# Substitutions in a minibinder against an Escherichia gp53-like domain

A phenylalanine, set in a loop that also carries histidine, arginine and tyrosine, is the most distinctive residue of the surface considered here. It belongs to the target, a gp53-like domain-containing protein from Escherichia. The binder is a 63-residue minibinder. All structures and binding outcomes described here come from computation, and none has been measured.

Target sequence: DASGGVTIGNGLTVNGSLGLGTANALGGNSIVLGDNDTGFKQNGDGLLDVYANSQHVFRFQNGTLQSNKPVNVAGQVTPSDYGNFDSRYQAKNTASKAANGWHKDVSTGLITQWGYISNAGAGLTFPIAFPSACVNITITNAHGRFDYSIAVNSLSNTGATFNSEGNGNMYWTAIGY

Starting binder: DDVDLDPKSREKAAIALRFLLDTLAPKDVPYRLRVRKANGYISVFAYYEEGGRLRSTVSTVPL

Predicted starting complex, target first:
Amino acid sequence: DASGGVTIGNGLTVNGSLGLGTANALGGNSIVLGDNDTGFKQNGDGLLDVYANSQHVFRFQNGTLQSNKPVNVAGQVTPSDYGNFDSRYQAKNTASKAANGWHKDVSTGLITQWGYISNAGAGLTFPIAFPSACVNITITNAHGRFDYSIAVNSLSNTGATFNSEGNGNMYWTAIGY
Amino acid sequence: DDVDLDPKSREKAAIALRFLLDTLAPKDVPYRLRVRKANGYISVFAYYEEGGRLRSTVSTVPL
Repeated sequence: DASGGVTIGNGLTVNGSLGLGTANALGGNSIVLGDNDTGFKQNGDGLLDVYANSQHVFRFQNGTLQSNKPVNVAGQVTPSDYGNFDSRYQAKNTASKAANGWHKDVSTGLITQWGYISNAGAGLTFPIAFPSACVNITITNAHGRFDYSIAVNSLSNTGATFNSEGNGNMYWTAIGY
Repeated sequence: DDVDLDPKSREKAAIALRFLLDTLAPKDVPYRLRVRKANGYISVFAYYEEGGRLRSTVSTVPL
């Protein structure tokens, strides 16, 4: 019982359990630390359990780690696979916030685009192509009388062409996916 | 409604009208509507005055 310790030069086998600082209350194949029901226990082949105040709070096992309690993480979590996170959370929307711009709702795939053109006769190319379909274009004539009409000659995933009377200035909005 | 439409074309016109009305709602002005079917498209036109000028807005959908 000096200030030193015990050295065991050729291994130690404890048939039963080990208590450090106290008697062991977790049973066989276990180690307790400071308290008789806090420690580690082998609870079956390939299972190493952590106990706190006699509660089984964590399990080390083949294939997964099991927490039976909430896990608080002070820093960032950086998994190599975000697959289950992606399925629970909406992807971030993206946009080009410009005079001729667009907005994409990534969760639904809905795209809204807008702009202004000063020469409808040259046609309109959308800032980005709709992947599947342009379902609507809405045009406000920016100059002229009400009988200055604009007709869509063609509407595609990439743009539109028009017939217009007058100077051909217009604001446009297109919706699709 | 200026045009007799088959049921499919009426459905498309209603879709075009909805987009048109969404565009016009902030303006809060009286307007007149016309519907045109041409070249595989349905268009709904609104005609109104804004700032002393005659304006038109058109919403177009493919058939």

Each mutant is made from, and compared with, the baseline, meaning the best design up to that point. Substitutions always refer to the binder.

## Binder strands 2 and 3

The first mutant carries V58H, which replaces a small branched side chain in strand 3 with a polar ring. The starting design cannot be placed reliably on the target, so the contacts of V58 are unknown. In silico, the mutant's affinity declines relative to the baseline. Its placement is also uncertain, leaving no structural explanation, and V58 stays.

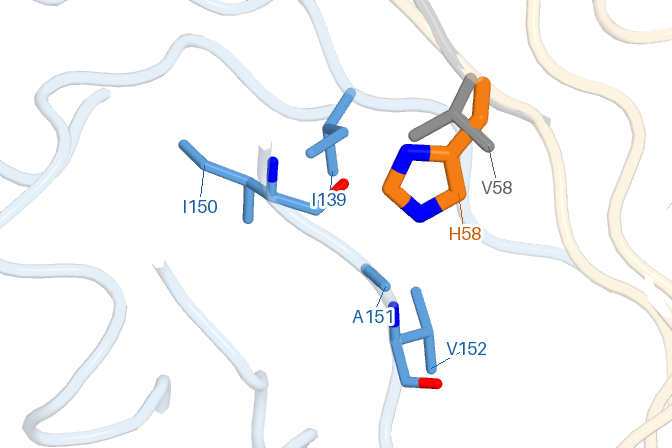
V58H near target I139, I150, A151 and V152, with the old side chain in gray, the new one in orange and target residues in blue. Only one of the repeated predictions is pictured each time, with dashes for its possible hydrogen bonds; some don't hold up in repeat predictions, and the text doesn't count them.

The next mutant combines Y47M in strand 2 with V61Q in strand 3, where neither original residue has assignable contacts. When both enter the binder, predicted affinity for the target falls. No dependable binding geometry emerges, and the cost of removing the aromatic ring cannot be separated from that of making position 61 polar. Neither substitution is kept.

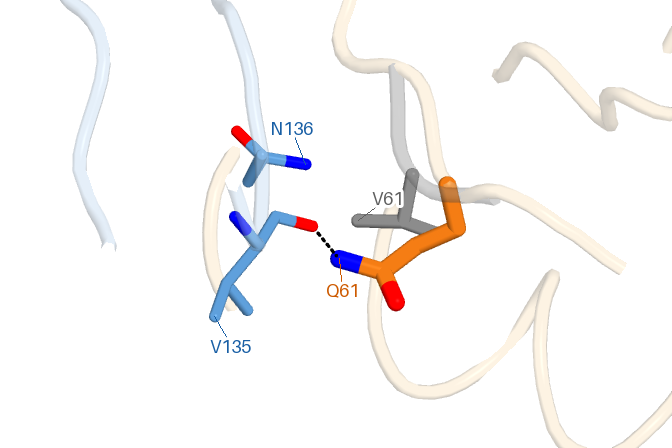
V61Q, shown with target V135 and N136.

S59Y exchanges a small strand 3 serine, whose partners are likewise unknown, for a bulky aromatic residue. For binding to the target, S59Y is predicted to be detrimental. The modelled complex is too uncertain to show why, and serine is retained.

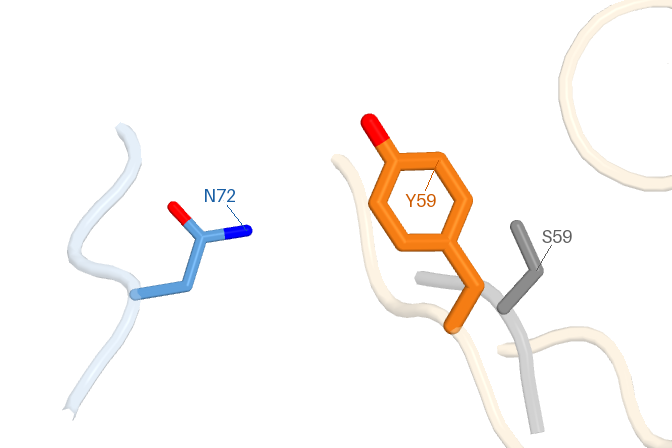
S59Y near target N72, with the old binder superimposed on the new pose.

V58A and S59T together shorten one strand 3 side chain and add a branch to its neighbour, again with no known contacts to start from. Against the target, this mutant is predicted to perform worse than the baseline. It has no well-defined position on the target, and neither substitution can be blamed individually. Both are dropped.

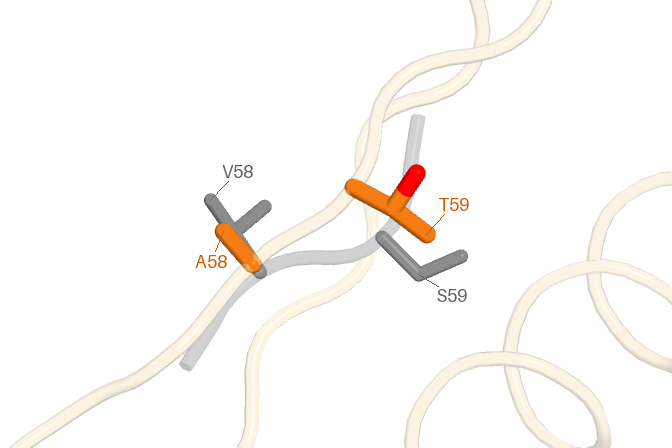
V58A and S59T, with the old binder superimposed on the new pose and no target residue close enough to draw.

S56D places a negative charge on strand 3, at another serine with undetermined contacts. Assuming the binder acquires S56D, the complex is expected to be less stable. Aspartate is generally a poor strand former and is costly to bury, but without a trustworthy structure either explanation is conjecture. The starting design remains the baseline.

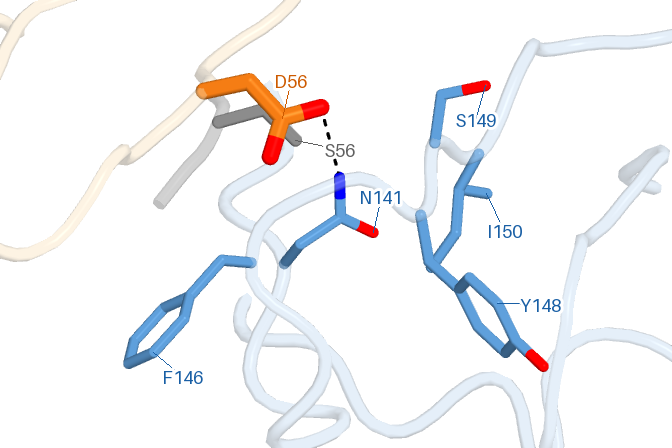
S56D among target N141, F146, Y148, S149 and I150.

L54K replaces a strand 3 leucine, also without assignable contacts, with a long, positively charged side chain. In silico, the mutant's affinity improves greatly over the baseline. The binder now takes a well-defined position, with K54 lying against target F146. Lysine plausibly suits this loop because its methylene groups can cover an aromatic ring while its charged tip stays solvated, although there is no reliable leucine structure for comparison. L54K is carried forward.

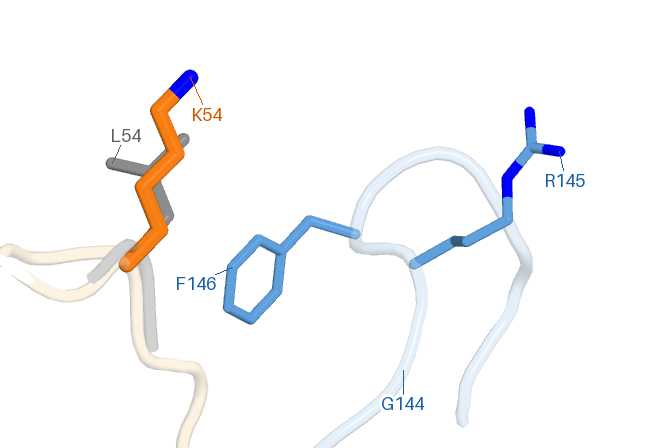
L54K beside target G144, R145 and F146.

## The flanks of the interface

Y41L alters strand 2, where the binder's tyrosine rests on target S154 and L155 and hydrogen-bonds to the L155 backbone. When leucine takes its place, predicted affinity rises. L41 sits against target V152 and S154, and the binder's loop residue N39 gains a hydrogen bond to the backbone of target N153. The smaller hydrophobic side chain may let this edge of the binder settle more closely, outweighing the lost tyrosine bond. Y41L joins the baseline.

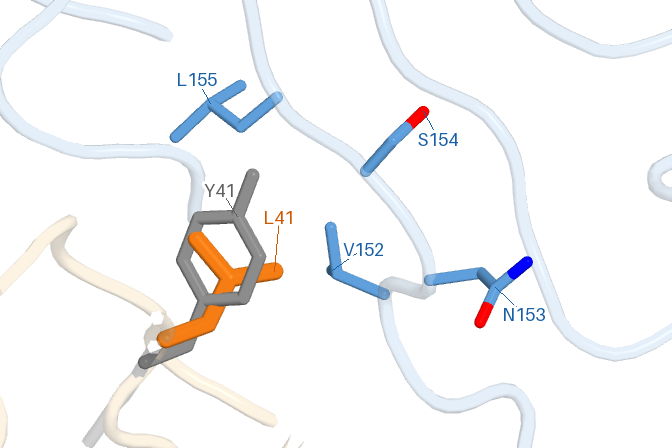
Y41L with target V152, N153, S154 and L155.

Y48D, further along strand 2, replaces a tyrosine that only grazes target T140 and F146. For binding, the substitution is predicted to be strongly detrimental. D48 makes no persistent contact with the target, and binder K54 loses its packing against F146. The tyrosine may therefore support the arrangement around the target loop despite its slight direct contact, or aspartate may unsettle the strand. Y48 is retained.

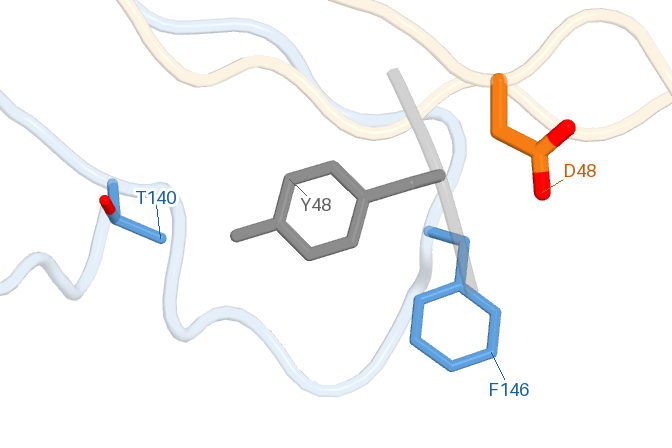
Y48D near target T140 and F146.

R53A truncates a strand 3 arginine that lightly brushes target A142 and H143. Against the target, the mutant is predicted to perform on par with the baseline. A53 has no lasting target contact, which suggests that the long charged side chain contributes little in this design. The baseline keeps R53.

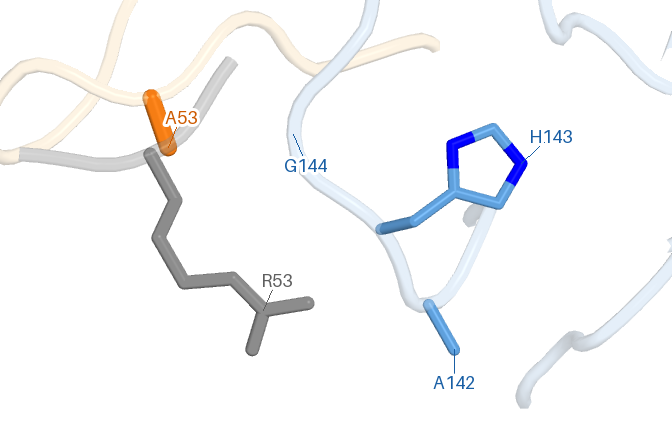
R53A beside target A142, H143 and G144.

## Helix 1 and the body of strand 3

F19L and T57Y are introduced together. In helix 1, binder F19 lies against target N136 and I175, while in strand 3, T57 hydrogen-bonds to target T140. With both substitutions, the complex is expected to be far less stable. The binder can no longer be placed with confidence. Reduced helix packing and crowding by the tyrosine are both plausible causes, and this mutant does not distinguish them. Neither substitution is adopted.

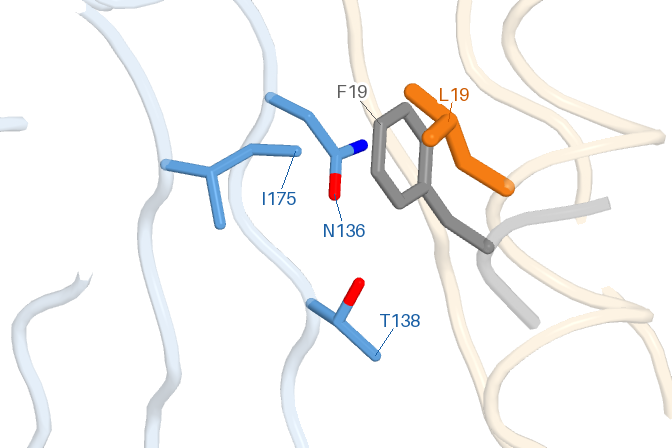
F19L with target N136, T138 and I175.

R55L and S56I make adjacent strand 3 positions hydrophobic. Binder R55 has only marginal contact with target T140, N141, A142 and F146, and S56 pairs backbone to backbone with N141. In silico, the double mutant's affinity improves over the baseline. L55 merely skims N141 and F146, whereas I56 keeps the pairing, adds a hydrogen bond from its backbone to N141, and nestles against N141 and F146.

Nearby, binder K54 gains main-chain hydrogen bonds with target G144 and R145, along with packing against R145. Binder T23 and S59 lose their contacts with target T138. A closer fit to the loop probably outweighs these losses, although neither substitution is tested alone and the credit belongs to the pair. Both are carried forward.

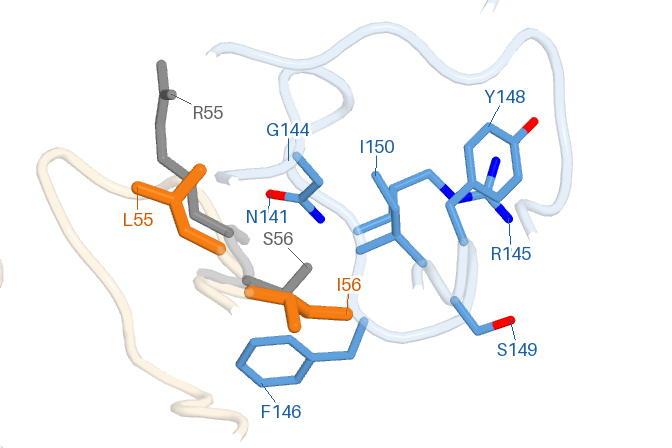
S56I and R55L with target N141, G144, R145, F146, Y148, S149 and I150.

I56F enlarges the isoleucine that now hydrogen-bonds through its backbone to target N141 and rests against N141 and F146. When phenylalanine is put here, predicted affinity falls sharply. F56 keeps the backbone pairing and the packing with N141, but meets target S149 and I150 in place of F146. Binder Y47 also loses F146, and R53 and K54 lose hydrogen bonds to target A142 and G144, respectively.

Binder T23 and S59 regain target T138, and binder R36 bonds to the backbone of target V152, but these gains evidently do not compensate. The ring may be too large to let the binder sit snugly against the loop. I56 stays.

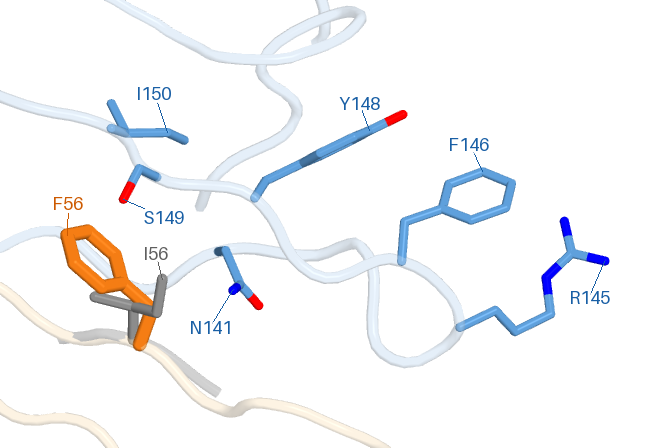
I56F among target N141, R145, F146, Y148, S149 and I150.

T60Y changes a strand 3 threonine that packs against target V152 while its backbone hydrogen-bonds to target N136 and pairs with I137. For binding, T60Y is predicted to be severely detrimental. The mutant has no reliable placement on the target. Paired backbones leave limited room for a side chain facing into the interface, so tyrosine may force the strands apart. Threonine is kept.

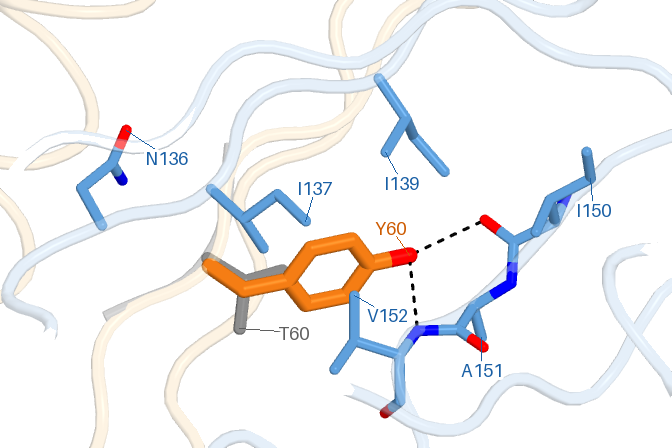
T60Y near target N136, I137, I139, I150, A151 and V152.

T57I preserves the branched shape of a strand 3 threonine that hydrogen-bonds to target T140, but removes its hydroxyl. Against the target, the mutant is predicted to perform far worse than the baseline. I57 lies against target T138 and T140 without the hydrogen bond, and binder I56 loses contact with target F146. The position appears to need a small polar side chain, a reading also consistent with the earlier mutant containing T57Y. T57 is retained.

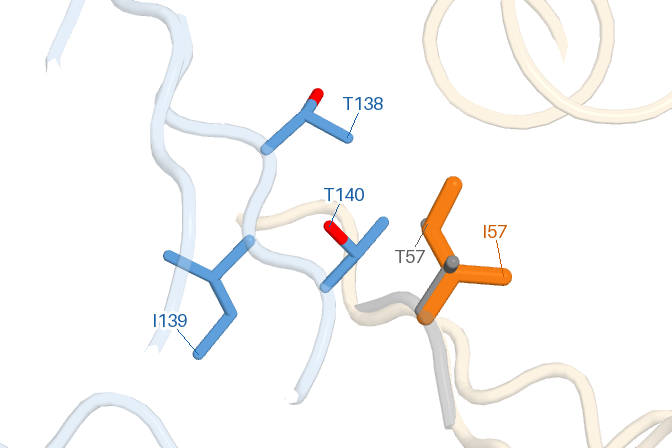
T57I opposite target T138, I139 and T140.

## The C-terminal part of strand 3

V58A now appears alone, trimming a valine that both packs against target I139 and pairs with its backbone. Assuming the binder acquires V58A, the complex is expected to be about as stable as before. A58 keeps the backbone pairing but gives up the packing. Binder R36 gains contacts with target A151 and V152, and the hydrogen bond from binder S59 moves from target N136 to T138. Binder V61 loses its packing on N136, and K54 its bond to target G144.

These shifts may offset one another, with the backbone pairing mattering more than the valine side chain. The result does not establish S59T as the cause of the earlier decline with V58A and S59T, because the baseline has since changed. V58 remains.

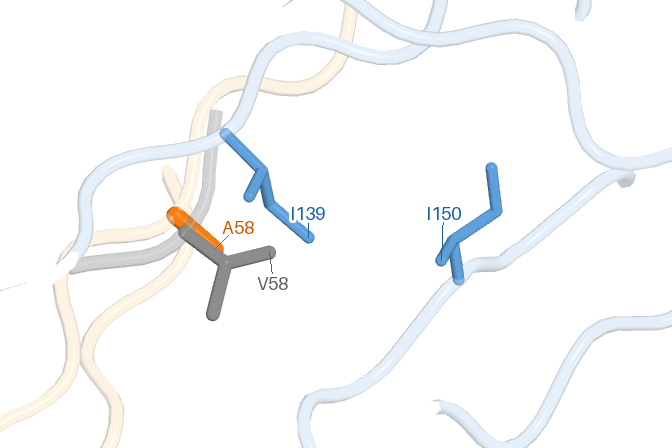
V58A beside target I139 and I150.

T60F puts an aromatic ring without a hydroxyl in place of the threonine that contacts target N136, I137 and V152. In silico, the mutant's affinity declines steeply relative to the baseline. As with tyrosine, the binding geometry becomes uncertain. The shared outcome points to aromatic bulk, or the loss of threonine's own fit, more than to the tyrosine hydroxyl. T60 is again kept.

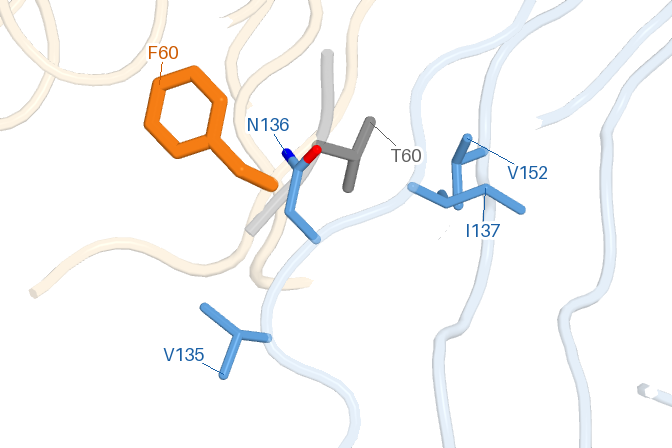
T60F with target V135, N136, I137 and V152.

P62A replaces a proline at the end of strand 3 that makes only glancing contact with target C134, V135 and L155. When alanine is introduced, predicted affinity holds. A62 just reaches L155, binder L41 gains packing against target N153, and binder K54 loses its backbone bond with target G144. This peripheral position seems not to depend on the proline ring, and the baseline is unchanged.

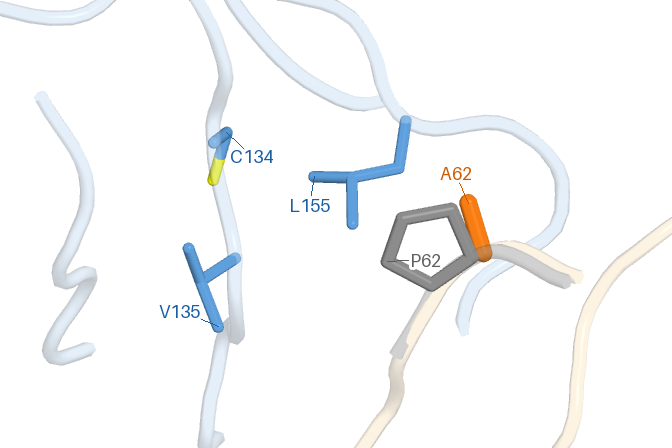
P62A near target C134, V135 and L155.

## The interface as a whole

The best design carries Y41L, L54K, R55L and S56I. It is predicted to bind far better than the starting design, and its interface is modelled with confidence.

Final binder: DDVDLDPKSREKAAIALRFLLDTLAPKDVPYRLRVRKANGLISVFAYYEEGGRKLITVSTVPL

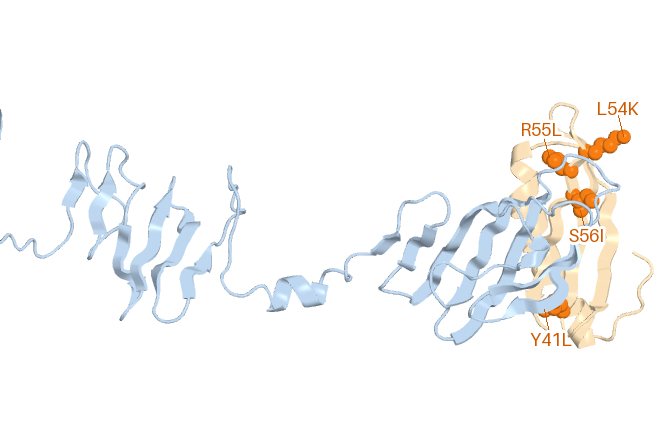
The whole final complex, with the target in pale blue, the binder in pale orange and side chains that differ from the start as orange spheres.

The predictions favor a binder that lays a strand alongside the target's, with the backbones of binder positions 56, 58 and 60 pairing with target N141, I139 and I137. Compact side chains suit this strand. Threonine is favored at 57, where it hydrogen-bonds to target T140, and at 60, where it fits against target V152. Position 58 accepts valine or alanine, and alanine is also tolerated at 53 and 62 in the designs where it is tried.

At the target's F146 loop, the predictions favor lysine at binder position 54 and the aliphatic pair L55 and I56, with Y47 against the ring and Y48 retained nearby. On the other flank, they prefer leucine to tyrosine at binder position 41, against target V152 and S154. Binder N39 bonds to target N153, binder F45 covers target A151, and binder F19 meets target V135, N136 and I175, although no mutant isolates their contributions.

The predictions disfavor aromatic residues at binder positions 56 and 60, isoleucine at 57 and aspartate at 48. On the weaker evidence of the starting design, they also disfavor aspartate at 56, histidine at 58 and tyrosine at 59. Overall, they favor side chains that fit against the F146 loop while leaving the paired strands uncrowded.